# Mutational analysis of a nanobody designed against RidA

The target was the enamine deaminase RidA from a Rhodospirillaceae bacterium. Its modelled binding site combined helices and loops bearing both nonpolar and charged side chains.

Target sequence: MFDPMNPEGVAPPARKYIHTMTVPSGYKLLSISGQVGTLPDGSIPDGIEAQTEAAWANCLKCLEAHDMGMENVYKVVQYLTDPRHRDAHFAIRDRYLGDHNPTSTLLFISALAQPEMLVEVEVFAAGPQ

Starting nanobody: EVQLQASGGGLVQAGGSLRLSCAASGSIYDIIRMAWYRQSPGKERELVAKSAQGKTRDADSVKGRFTISNDAAKNTVDLQMNSLKPEDTAVYYCNALPLVLERGIFYVLDVWGQGTQVTVSS

Here is the predicted structure of the unmutated complex.
């Protein structure tokens, strides 16, 4: 779908992702606002596992609202507030992504919009019209 | 534990109609998507129709002959199949992506029901 490539001369990815993807001309583009670990009632559960599950489930709901799935994702940007949360986040992300390897950016930042927020996931997707 | 119960399959003549029903049960907080798939002998399983986030879609292979409808309060999805053709003969599978709450954690499952045979005679 996106012609995934790790260019020769760039060190191979250290994690489950791909260096480059292209979006074919004429595809519908979907930008999803960063999803934090909020439940449908607006509450924020305790801990990185529960918040990461909620963030990725929110991304999946946004994809499905536009007749897309994880296979349509070409870029993910991940924001964590604590480096110790990385492995738990990756384990959950890998379950949602399955065999799909989009391009990926992960950052450790000092805070999200509220102090109890531990993770935010921003997804970019595309698919045929 | 989430379970899907599919019903409504059977034998029908070409040009006829059939209605499949699928109900999700268990501790379900929300359902992200419900769908119908089918598999003919020697072929890969294919999406037939889905209902997600207030929207529905049918696959090109059924071209508006099949209508999916859902009742979110009952966690059910029906597939109305009209103008049936022999090539619609397949095992039809119900699928859902429920959001569940277990031990304080919300997560998404990928759940499949038992298949139901639809046979369309010429």
């Amino acid at each position: 779908m996106f012609d995934p490539m790790n260019p020769e001369g760039v060190a191979p990815p250290a994690r489950k992702y791909i260096h480059t993807m292209t979006v074919p001309s004429g595809y519908k583009l979907l930008s999803i606002s960063g999803q934090v670990g909020t439940l449908p009632d607006g509450s924020i559960p305790d801990g990185i596992e529960a918040q990461t599950e909620a963030a990725w489930a929110n991304c999946l709901k946004c994809l499905e609202a536009h007749d897309m799935g994880m296979e349509n994702v070409y870029k993910v940007v991940q924001y964590l507030t604590d480096p110790r949360h990385r492995d738990a986040h990756f384990a959950i992300r890998d379950r949602y992504l399955g065999d799909h390897n989009p391009t990926s950016t992960l950052l450790f930042i000092s805070a999200l919009a509220q102090p109890e927020m531990l993770v935010e996931v921003e997804v970019f997707a595309a698919g045929p019209q | 534990e989430v379970q899907l119960q599919a019903s409504g399959g059977g034998l029908v003549q070409a040009g006829g109609s059939l209605r499949l029903s699928c109900a999700a049960s268990g501790s379900i907080y929300d359902i992200i998507r419900m769908a119908w798939y089918r598999q003919s002998p020697g072929k890969e399983r294919e999406l037939v129709a889905k209902s997600a986030q207030g929207k529905t879609r049918d696959a090109d292979s059924v071209k508006g002959r099949f209508t999916i409808s859902n009742d979110a309060a009952k966690n059910t999805v029906d597939l109305q199949m009209n103008s049936l053709k022999p090539e619609d003969t397949a095992v039809y599978y119900c699928n859902a992506l429920p959001l569940v709450l277990e031990r304080g954690i919300f997560y998404v499952l990928d759940v499949w029901g038992q298949g139901t045979q639809v046979t369309v005679s010429s």

All structures were computed, and changes in binding reflect a model's assessment of each interface rather than measurements. Each candidate was compared with the template, the best design at that point.

## K50->R, R57->P and L99->H

Binder K50 formed salt bridges with target E64 and D67, binder R57 paired with target D67, and binder L99 touched target P40. The triple mutant was predicted to be a weaker binder. It could not be placed reliably; proline's removal of a positive charge was one possible cause.

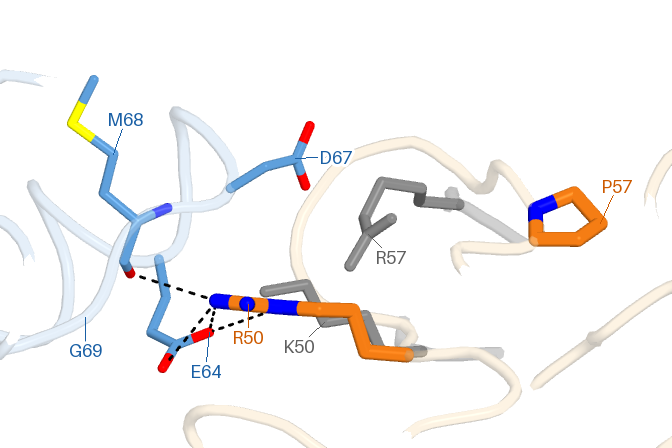
K50->R and R57->P near target E64 and D67, with old side chains gray, new ones orange and target residues blue. Here and below, any dashes link polar atoms that lie close in one sampled model; the text follows the consensus of the predictions, so the two can differ.

## V108->W

Binder V108 rested against target A57 and Y96. Weaker binding was computed for the tryptophan candidate. No dependable pose emerged, perhaps because the indole was too large for this space.

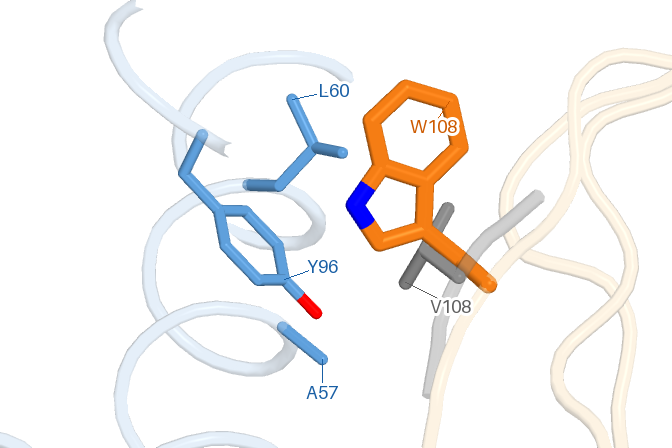
V108->W beside target A57, L60 and Y96.

## I32->E, Q53->P and F106->Y

Binder I32 contacted target L60, K61 and E64, binder Q53 met target K61, E64 and A65, and binder F106 touched target L39. With these mutations, the target was expected to be held far more weakly. The pose was uncertain, and no individual mutation could be blamed.

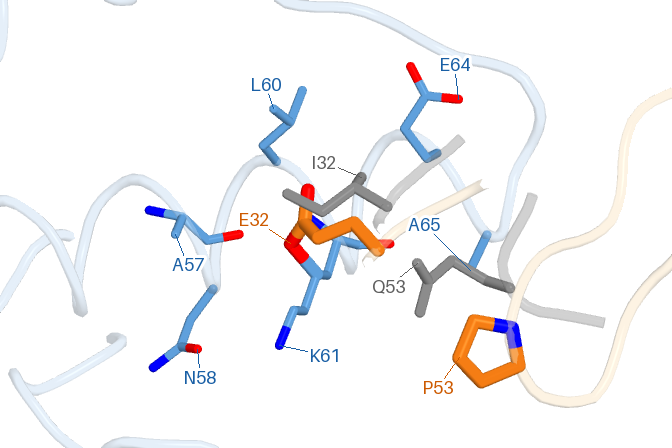
I32->E and Q53->P near target L60, K61, E64 and A65.

## I32->W and Q53->W

Binder I32 and Q53 both lay against target K61 and E64. In the double tryptophan candidate, predicted recognition was far poorer than in the template. Its contacts were unresolved, but two bulky rings may have obstructed the approach to the helix.

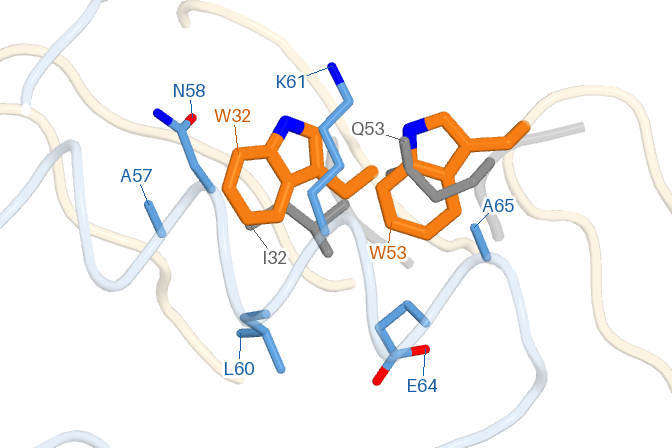
I32->W and Q53->W near target L60, K61, E64 and A65.

## Y29->V

Binder Y29, in CDR1, leaned on target P40. With valine, the modelled complex seemed about as tightly bound, and the template was retained. Valine kept that contact, suggesting that an aromatic ring was dispensable here.

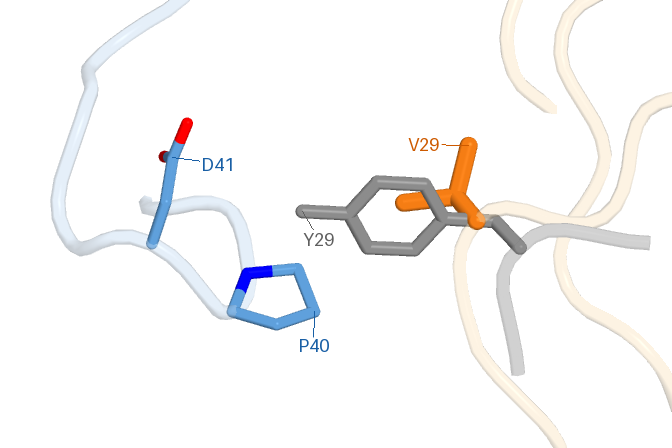
Y29->V beside target P40 and D41.

## I32->D

Binder I32, which sat against target L60, K61 and E64, was mutated alone. The aspartate candidate was predicted to be a much weaker binder and had no reliable pose. A short carboxylate probably sacrificed nonpolar packing while repelling target E64.

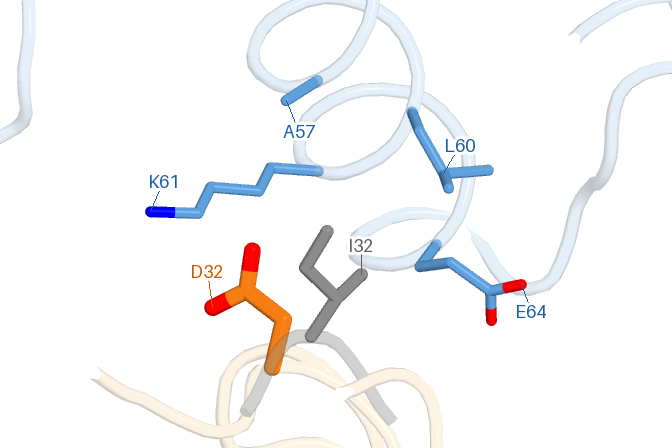
I32->D, overlaid on the template's pose, near target L60, K61 and E64.

## R33->H

Binder R33 packed against target E64 and formed a salt bridge with it. Much weaker binding was computed for histidine. No convincing arrangement was found; being shorter and mostly neutral, histidine probably could not maintain the ion pair.

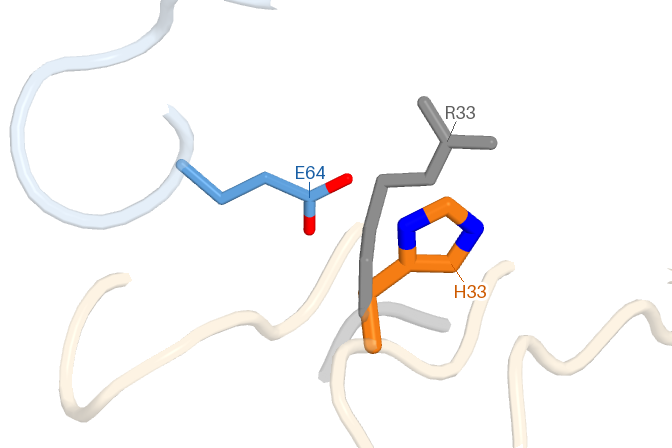
R33->H beside target E64.

## L99->F and F106->Y

In CDR3, binder L99 touched target P40, and binder F106 touched target L39. With both mutations, the target was expected to be held more tightly, and this candidate became the template.

Binder F99 reached target L39, P40 and A57, while binder Y106 met target L39 and A50. Binder Y29 gained a hydrogen bond to target D41, although some packing was lost elsewhere. Broader aromatic coverage of this nonpolar patch plausibly helped, but neither mutation was isolated.

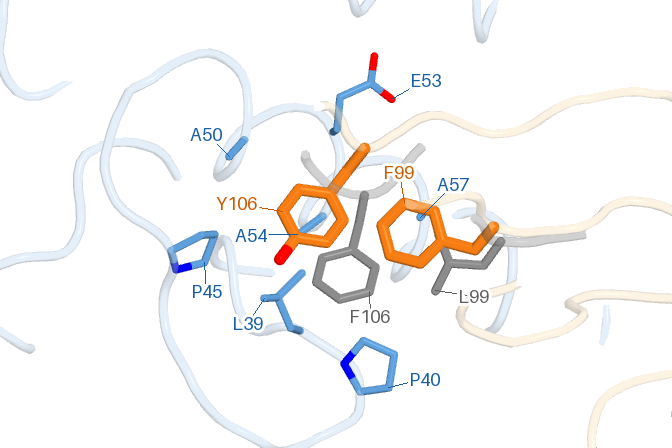
L99->F and F106->Y near target L39, P40, A50 and A57.

## Y29->K, Y107->L and V108->G

Binder Y29 contacted target L39, P40 and D41, binder Y107 grazed target E53 and R95, and binder V108 met target Y96. Predicted recognition was far poorer after the three mutations. The pose was undetermined, though glycine may have removed packing and loosened CDR3.

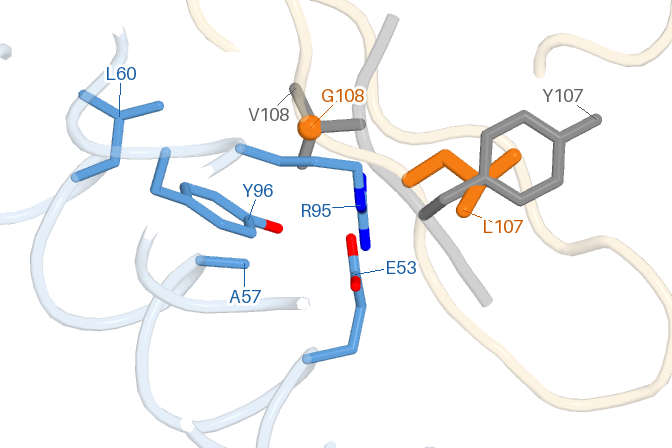
V108->G and Y107->L near target E53, R95 and Y96.

## R33->L and Q53->A

Binder R33 paired with target E64, and binder Q53 lay against target K61 and A65. With both replaced, the modelled complex seemed much more loosely bound. Its geometry was uncertain, but loss of the salt bridge would fit the earlier histidine result.

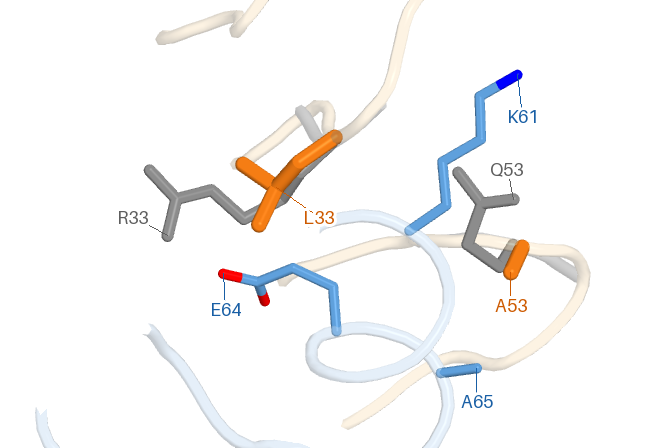
Q53->A and R33->L near target K61, E64 and A65.

## R57->K

Binder R57, in CDR2, formed a salt bridge with target D67. The lysine candidate was predicted to be about equally effective and was not carried forward. Lysine preserved the bridge, suggesting that either positive side chain sufficed.

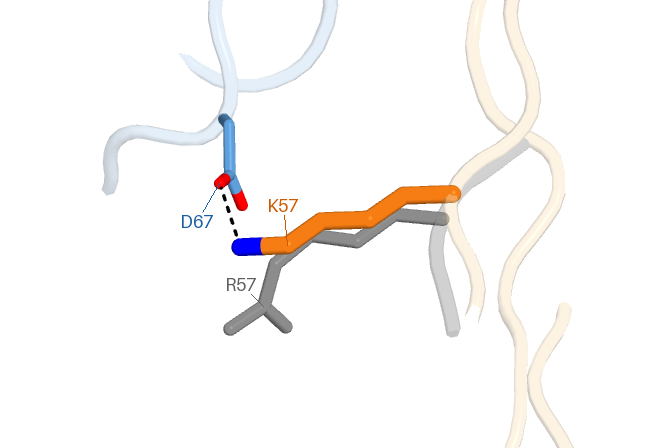
R57->K beside target D67.

## Y29->V alongside F99 and Y106

In this template, binder Y29 touched target L39 and P40 and hydrogen-bonded to target D41. Tighter binding was computed for valine, which entered the template.

Binder V29 touched only target P40, so the contacts did not explain the gain. Since this mutation had been neutral earlier, it may have relieved crowding around the larger binder F99, which shared that target loop.

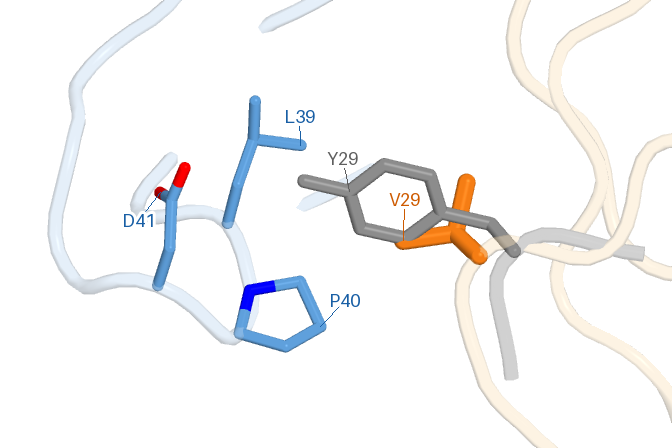
Y29->V beside target L39, P40 and D41.

## R57->K, R103->D and Y107->Q

Binder R57 paired with target D67, binder R103 made no persistent contact, and binder Y107 brushed target E53 and R95. With these mutations, the target was expected to be held more tightly, and all three were carried forward.

Binder K57 kept the salt bridge, D103 had no stable partner, and Q107 remained peripheral, leaving the gain unexplained. Lysine's earlier neutral result pointed tentatively to the CDR3 mutations.

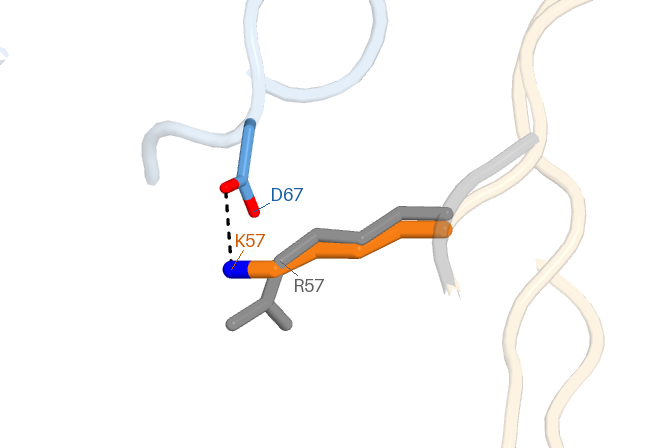
R57->K beside target D67.

## D30->V, I32->F and L97->W

Binder D30 touched target P40 and formed a salt bridge with target K61. Binder I32 lay against target L60, K61 and E64, while binder L97 skimmed target L60 and E64. Predicted recognition of the target by this candidate was far poorer. No trustworthy pose remained; the lost charge, the added bulk or both may have been responsible.

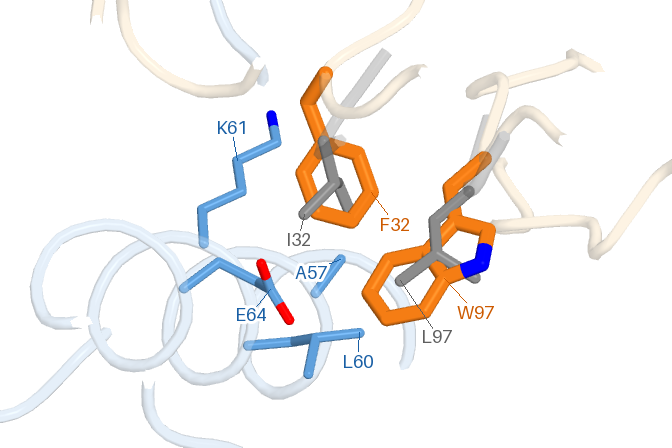
I32->F and L97->W near target L60, K61 and E64.

## A52->Y and Y106->M

Binder A52 touched target E64, and binder Y106 contacted target L39, A50 and E53. With both mutations, the modelled complex seemed far more loosely bound.

Binder Y52 met target E64 and A65, but binder M106 lacked the contact with target E53, and binder Q53 lost target K61. Tyrosine may have displaced CDR2, or methionine may have packed less well than a ring.

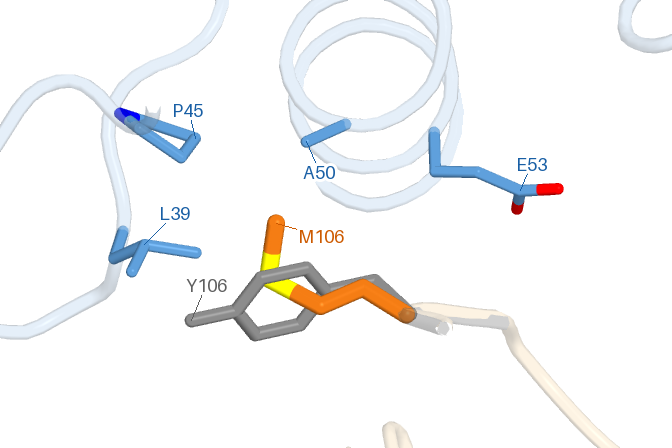
Y106->M near target L39, P45, A50 and E53.

## The final design and the target's preferences

The best design carried Y29->V, R57->K, L99->F, R103->D, F106->Y and Y107->Q. It was predicted to bind far better than the starting nanobody, with a confidently modelled interface.

Final sequence: EVQLQASGGGLVQAGGSLRLSCAASGSIVDIIRMAWYRQSPGKERELVAKSAQGKTKDADSVKGRFTISNDAAKNTVDLQMNSLKPEDTAVYYCNALPFVLEDGIYQVLDVWGQGTQVTVSS

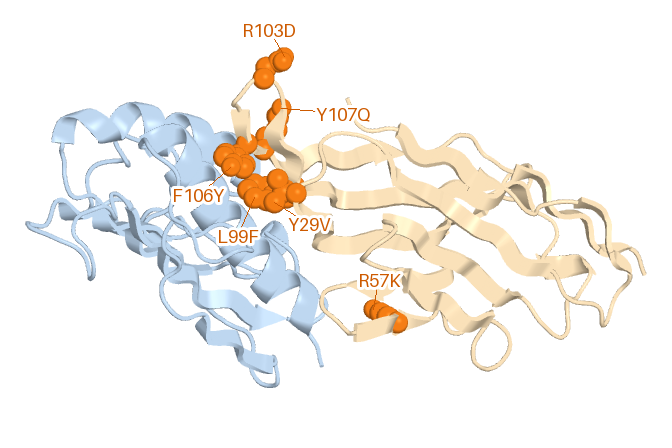
The final complex, with the target pale blue, the binder pale orange and mutated side chains as orange spheres.

The predictions favored charge complementarity beside closely fitted nonpolar packing. Target E64 and D67 were matched by binder R33, K50 and either lysine or arginine at 57, while binder D30 paired with target K61. Against the helices, the predictions preferred medium-sized aliphatic residues, binder I32 and V108, with binder A52 and Q53 also retained. Around target L39 and P40, they favored binder F99 and Y106 together and, in their presence, a compact V29.

Single mutations argued against aspartate at binder position 32, histidine at 33 and tryptophan at 108. Combined mutations argued, less conclusively, against aromatic bulk at binder positions 32, 52 and 53, proline in CDR2 and glycine at 108.